The target is an Asp23/Gls24 family envelope stress response protein.

Target sequence: MSKEMEDRNTHILYEKDKIGEVQIADEVVAIIAGLAATEVEGVDSMAGNITNELVGKLGMKNLSKGVKVTVTEEHVSVDLSLNMKYGYSIPAVSEKVQDKVKTAIENMTGLTVLEVNIKIAGVNMDENK

Starting minibinder sequence: SIVFVFKFADGTEIEFDLKKANREKGRKLFLKLLFQLESSENPNSEMYRIIFAIGWNILRALREIEENGEDTEEVRKLISEIRELMKELEALQ

Here is the predicted structure of the unmutated complex.
């Protein structure tokens, strides 16, 4: 019953089940999208000025950063901004991200994903193992 | 029966009976775990990744049960993975 806020394209979560409705906050969808995107080989991070990405709540906030979710009824459109690792094919990684994010959101929420749009904000030139 | 009890540092316990559930109930469990973590005092990215993995594996187990029954090797493997993830989550709290 934590829902409360409106006017932010936010769906009220599960806690309103005594009125027979379950709504999913756009923030939850964004977190799922960020987690799924960062699991794809070749993705370095979600884009943005991230100075505290290892801090608790800020760490999860960083995972939803660079994700814009638009939910209309039961359909979802996702816009992602990503930093790539050096040496990966942008088209190939983008396709894998689109598939992984769509699959993750649909399986974990039951919503239908209409599109996943990807912007490559940068390429990380640092070597990582 | 196959029952998971998810324990959080604030004393909250969330119970889930895998054999009495369907995929919709599995999704509700995932969202409930995620919301519980988001409401906690100091959630971190590793905890969120573990909850995502738990939810993913529960939904895979429920799909396997629906398609091939509950006494398959894949279901037993997924249950074991879920229990390991639950131990990891408790250790981080």
């Amino acid at each position: 019953m934590s829902k409360e806020m409106e006017d932010r394209n936010t769906h009220i979560l599960y806690e309103k089940d005594k009125i027979g409705e379950v709504q999913i906050a756009d923030e939850v969808v964004a977190i799922i999208a960020g987690l799924a995107a960062t699991e794809v080989e070749g993705v370095d991070s979600m884009a943005g000025n991230i100075t505290n990405e290892l801090v608790g709540k800020l760490g999860m906030k960083n995972l939803s950063k660079g994700v814009k979710v638009t939910v209309t009824e039961e359909h979802v459109s996702v816009d992602l901004s990503l930093n790539m690792k050096y040496g990966y094919s942008i088209p190939a990684v983008s396709e894998k991200v689109q598939d992984k994010v769509k699959t993750a959101i649909e399986n974990m929420t039951g919503l239908t994903v209409l599109e996943v749009n990807i912007k490559i904000a940068g390429v990380n030139m640092d070597e990582n193992k | 029966s196959i029952v998971f009890v998810f324990k959080f540092a604030d004393g909250t316990e969330i119970e889930f009976d895998l054999k009495k559930a369907n995929r919709e109930k599995g999704r509700k469990l995932f969202l409930k775990l995620l919301f519980q973590l988001e409401s906690s005092e100091n959630p971190n990215s590793e905890m969120y990744r573990i909850i995502f993995a738990i939810g993913w594996n529960i939904l895979r187990a429920l799909r396997e049960i629906e398609e091939n029954g509950e006494d398959t090797e894949e279901v037993r493997k997924l249950i074991s993975e879920i229990r390991e993830l639950m131990k990891e989550l408790e250790a981080l709290q």

All structures and binding effects described here were predicted by a model, not measured in a laboratory.

The first mutant carried Phe52→Leu in the binder's second helix, where the ring had rested against target Leu35, Ala104 and Met108. It was predicted to bind worse than the starting design. No reliable complex emerged, but leucine may have been too small to cover that hydrophobic patch.

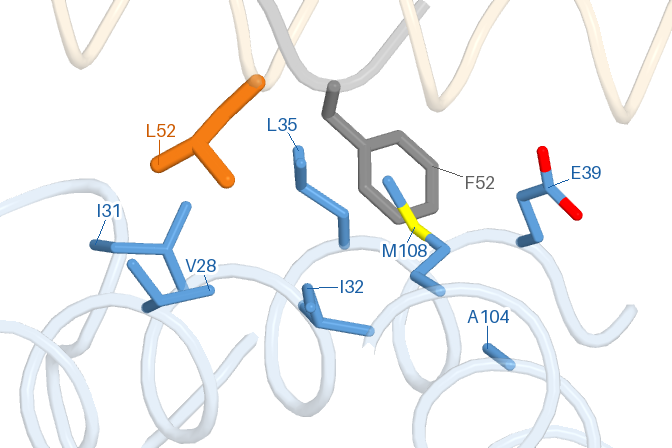
Phe52→Leu near target Leu35, Ala104 and Met108, with the old side chain gray, the new one orange and target residues blue. Each close-up shows one of several predicted models, with close polar atoms joined by dashes; the text follows the consensus of the predictions, so the two can differ.

In the first helix, Phe30→Trp enlarged a ring that touched target Ile32 and Met108. The predicted effect was negative. The binder could not be placed with confidence, possibly because the indole needed more room than those residues allowed.

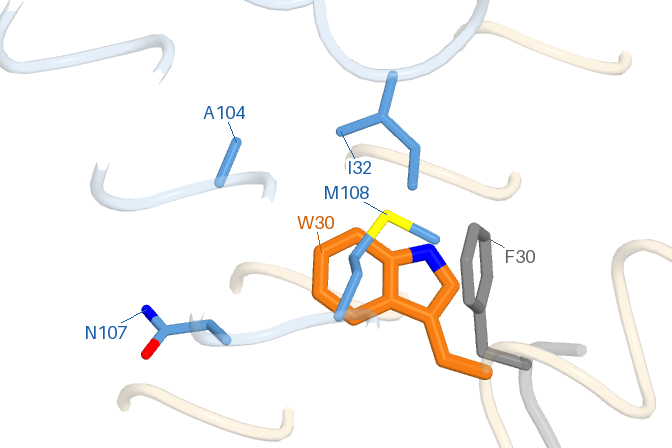
Phe30→Trp beside target Ile32 and Met108.

Arg27→Tyr replaced a first-helix arginine that hydrogen-bonded to the backbone of target Asn107 and lay along Met108, Thr109 and Gly110. The result was a large predicted loss, with no dependable binding geometry. Arginine suits the exposed carbonyls at the end of a target helix, and a rigid, neutral phenol probably could not engage them as well.

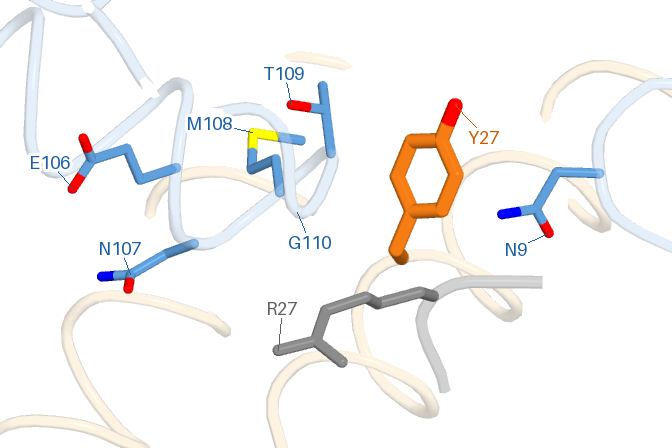
Arg27→Tyr with the target segment from Glu106 to Gly110.

Ser45→Glu changed a residue near the start of the second helix that touched target Leu63. The mutation was computed to be favorable, and this mutant became the parent for further changes. Glutamate touched the same leucine, so the contacts did not explain the gain, although an acidic side chain may have stabilized the helix's amino end.

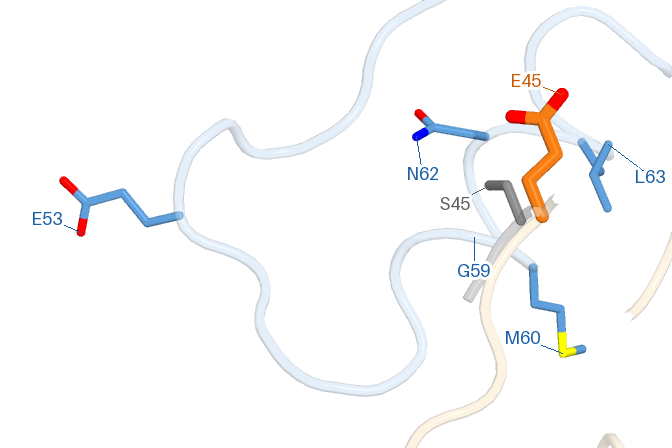
Ser45→Glu near target Met60, Asn62 and Leu63.

Leu31→Tyr altered a first-helix residue that only grazed target Val28. Predicted binding was essentially unchanged, and the parent was kept. The tyrosine reached target Ile24, but the binder shifted and its Phe52 left target Met108, so the changes may have cancelled.

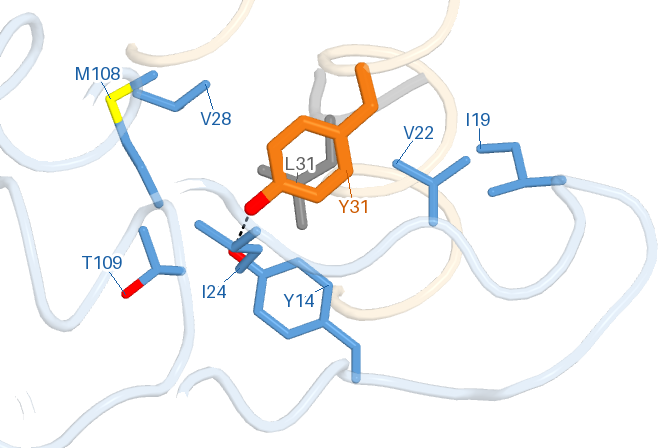
Leu31→Tyr with target Ile24 and Val28.

Glu38→Ala removed a first-helix carboxylate that sat near the like-charged target Glu27, on a side chain that also contacted target Met60. The predicted effect was neutral, and Glu38 stayed. Alanine made no consistent contact, so any relief from repulsion was perhaps offset by lost packing.

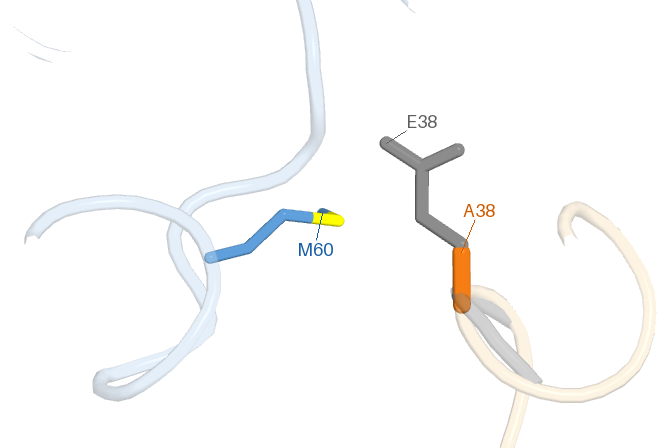
Glu38→Ala beside target Met60, with the old binder superimposed on the new pose.

Phe30→Val put a short, branched side chain where the ring met target Ile32 and Met108. The modelled interaction got weaker. Valine reached only Met108, and binder Arg27 lost its hydrogen bond to target Asn107. Taken with the tryptophan mutant, this suggested that phenylalanine was close to the size the site accepts.

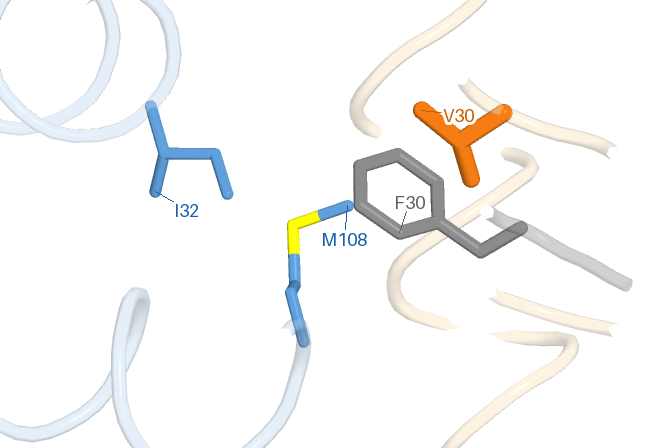
Phe30→Val with target Ile32 and Met108.

Glu45→Leu exchanged the glutamate lying against target Leu63 for a hydrophobic residue. This was computed to be unfavorable, and the model gave no trustworthy complex. Despite its greasy neighbor, the position seemed to prefer a polar residue, perhaps because it is partly exposed to solvent.

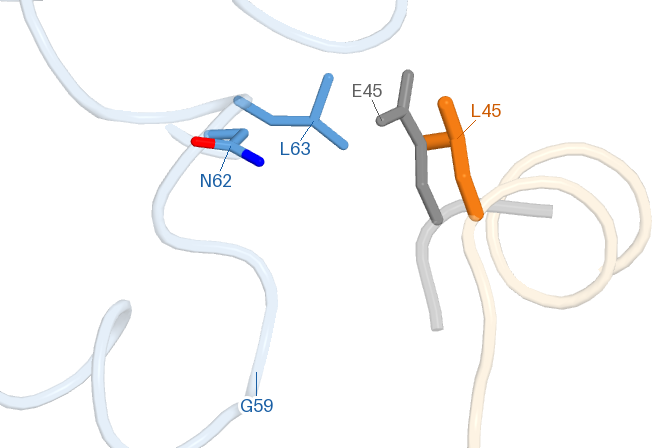
Glu45→Leu near target Gly59, Asn62 and Leu63.

Trp56→Met and Leu59→Met were made together in the second helix, where the tryptophan contacted target Ala104, Asn107 and Met108, and the leucine contacted Met108. The double mutant was predicted to bind better and became the parent. Met56 kept the tryptophan's partners, while Met59 only brushed target Asn107 and Met108. The binder moved, separating its Arg27 from target Gly110, its Phe52 from target Met108, and its Glu38 from target Glu27. Flexible side chains may have allowed a more comfortable fit with less repulsion, but neither mutation could be credited alone.

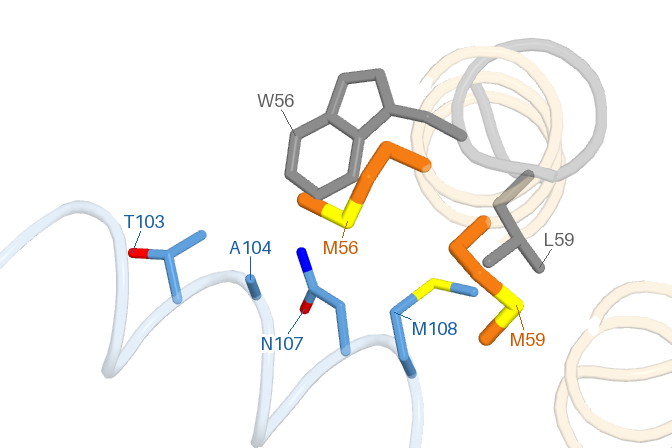
Trp56→Met and Leu59→Met with target Ala104, Asn107 and Met108.

The next mutant combined Lys28→Met in the first helix with Tyr48→Lys in the second. In the parent, the lysine formed a salt bridge with target Glu15, and the tyrosine lay against target Met60 and Leu63. The modelled interaction became much weaker, with no convincing placement of the binder. Either the broken bridge or a charge beside hydrophobic residues could have been responsible.

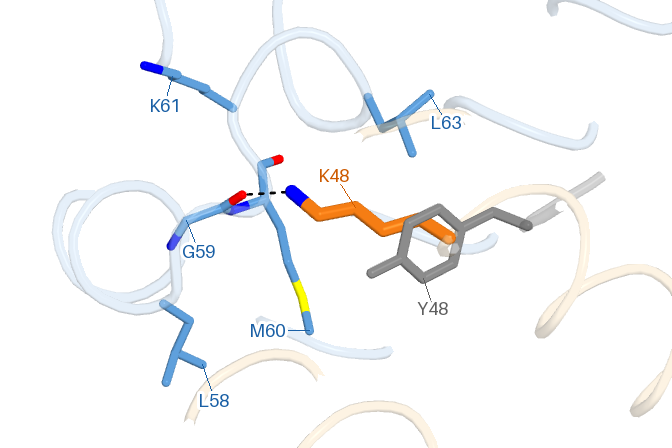
Tyr48→Lys near target Met60 and Leu63.

Tyr48→Gln, made alone, took the same ring away from target Met60 and Leu63. The predicted effect was strongly negative, and the complex was again poorly defined. Replacing the tyrosine was thus enough for a large predicted loss, probably because those target side chains need a broad nonpolar face to lie against.

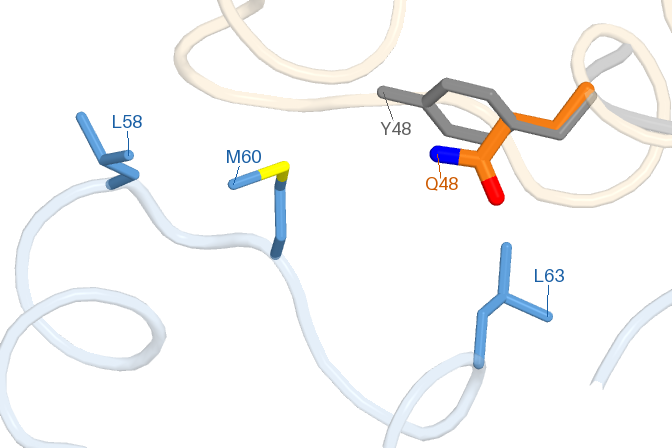
Tyr48→Gln with target Leu58, Met60 and Leu63.

Phe52→Trp enlarged the ring that now contacted target Leu35, Ala36, Glu39 and Ala104. This mutant was predicted to bind worse than the parent. The indole touched target Ile32, Leu35, Ala104 and Met108 and hydrogen-bonded to Glu39, so its own contacts gave no clear explanation. The cost may have arisen elsewhere: binder Glu38 again approached target Glu27, and binder Met56 lost target Met108, although binder Met59 gained it.

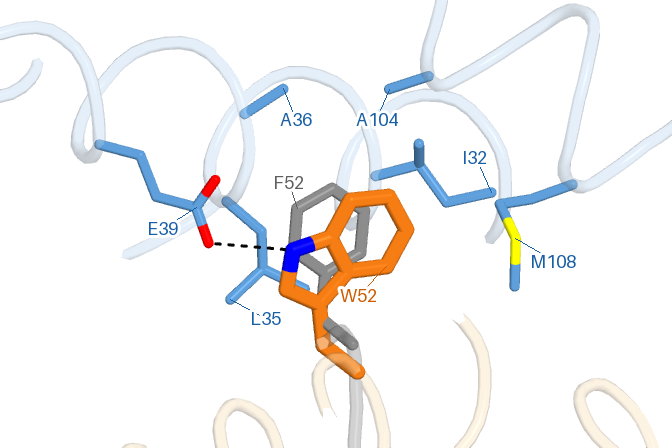
Phe52→Trp among target Ile32, Leu35, Glu39, Ala104 and Met108.

Arg27→His shortened the side chain that bonded to the backbone of target Asn107 and ran along Met108 and Thr109. A predicted loss followed. Histidine kept that packing but bonded to the Met108 backbone instead, while the binder shifted and its Arg63 hydrogen-bonded to target Asn107. These substitute bonds apparently did not make up for arginine's reach and charge at position 27.

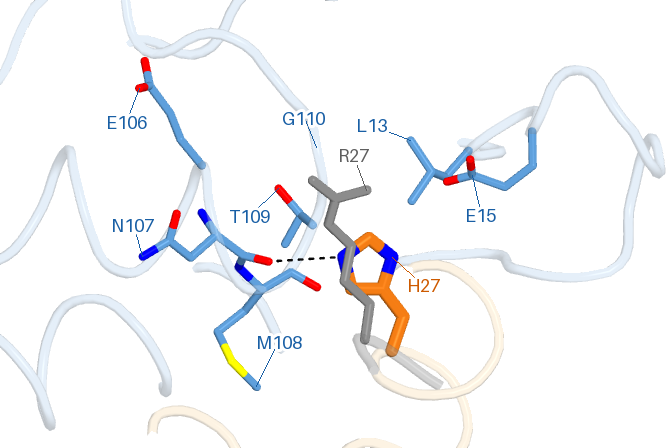
Arg27→His beside target Asn107, Met108 and Thr109.

Lys28→Glu reversed the charge of the residue paired with target Glu15. The modelled interaction stayed about the same, and the parent was retained. The glutamate merely skimmed target Tyr14. The salt bridge therefore seemed to contribute little, which pointed to Tyr48→Lys as the main liability in the earlier pair.

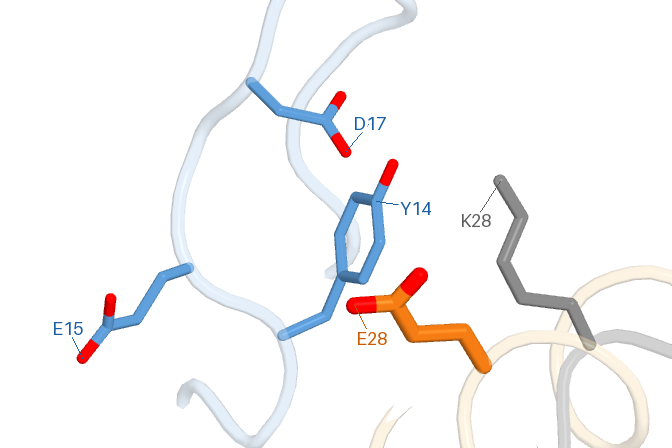
Lys28→Glu near target Tyr14, Glu15 and Asp17.

Phe52→Asp placed a short acid where the ring met target Leu35, Ala36, Glu39 and Ala104. It was computed to be highly unfavorable, and no credible binding mode was found. Aspartate probably both gave up hydrophobic packing and brought a negative charge close to target Glu39.

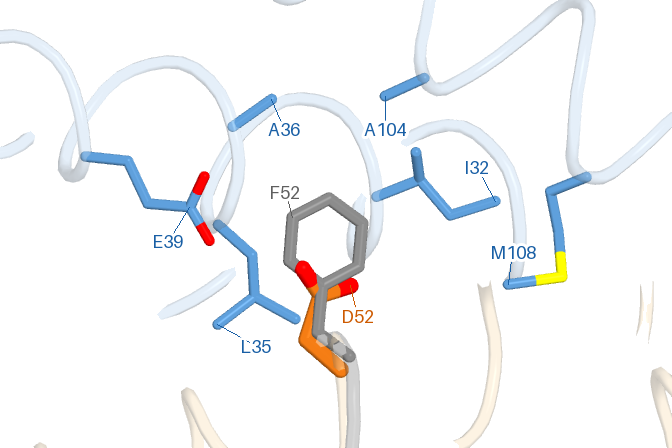
Phe52→Asp among target Leu35, Ala36, Glu39 and Ala104.

Ala53→Arg lengthened a second-helix residue that had made no lasting contact with the target. The mutant was predicted to bind much better and became the parent. Arg53 lay against target Glu39 and formed a salt bridge with it, and binder Arg49 gained a bridge to the same glutamate. Target Met60 also acquired a contact with binder Phe35 and a backbone hydrogen bond with binder Glu38. Pairing the acid at the edge of the hydrophobic patch likely helped seat both helices.

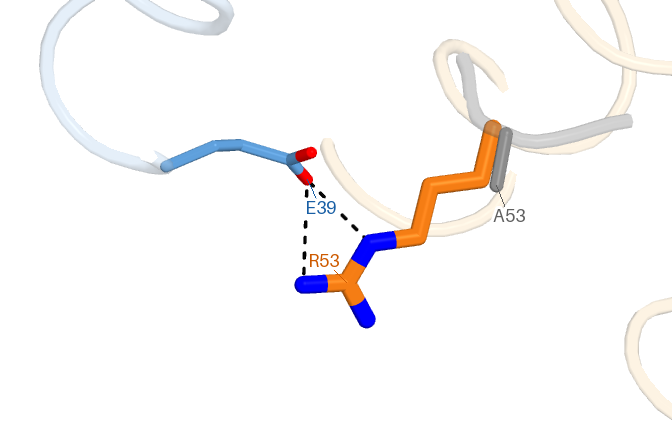
Ala53→Arg with target Glu39.

Arg27→Met and Leu34→Ile were combined in the first helix. The arginine had held the target Asn107 backbone and touched Met108 and Thr109, while the leucine contacted target Val28 and Met60. Their joint predicted effect was negative. Met27 lay against target Val28, Ile32, Met108 and Thr109 without the hydrogen bond, and Ile34 scarcely reached Met60. The binder shifted, and although its Met59 gained target Met108, its Phe30, Glu45 and Arg49 lost their packing against target Ile32, Leu63 and Leu35, respectively. The missing bond or isoleucine's different branching could each have contributed.

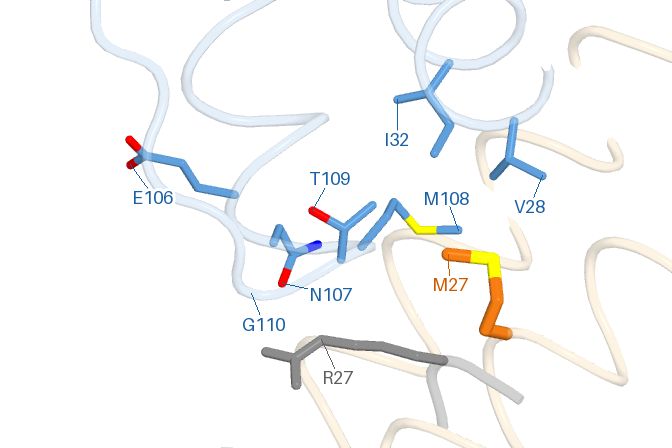
Arg27→Met near target Val28, Ile32, Asn107, Met108 and Thr109.

The best design overall carried Ser45→Glu, Ala53→Arg, Trp56→Met and Leu59→Met. It was predicted to bind much better than the starting design, with a confidently modelled interface.

Final sequence: SIVFVFKFADGTEIEFDLKKANREKGRKLFLKLLFQLESSENPNEEMYRIIFRIGMNIMRALREIEENGEDTEEVRKLISEIRELMKELEALQ

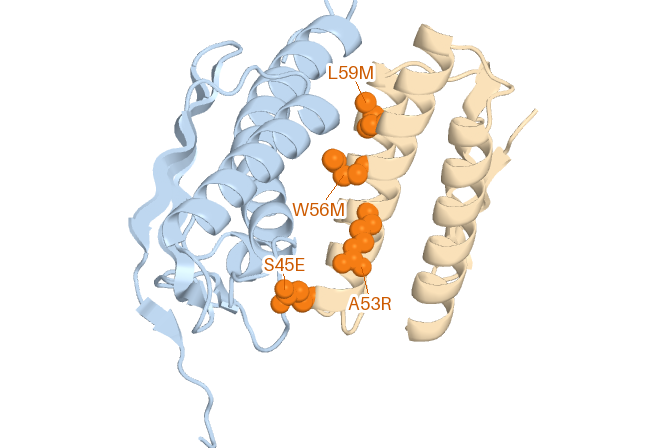
The final complex, with the target pale blue, the binder pale orange and side chains that differ from the start as orange spheres.

The predictions favored a binder that covered the target's hydrophobic surface with well-sized side chains: Phe30 against target Ile32 and Met108, Phe52 against target Leu35, Ala36 and Ala104, and Tyr48 against target Met60 and Leu63. Binder Leu34 and Phe35 extended this cover over target Val28 and Met60, and methionines at binder positions 56 and 59 were favored as a pair. Around that core, the preference was for long polar residues, with Arg27 reaching the target Asn107 backbone, Arg49 and Arg53 pairing with target Glu39, and glutamate at binder position 45. Binder positions 28, 31 and 38 tolerated the single mutations tried. The predictions argued against making Phe30 or Phe52 either larger or smaller, replacing Arg27, putting leucine at position 45, or trading the rings at 48 and 52 for polar or charged side chains.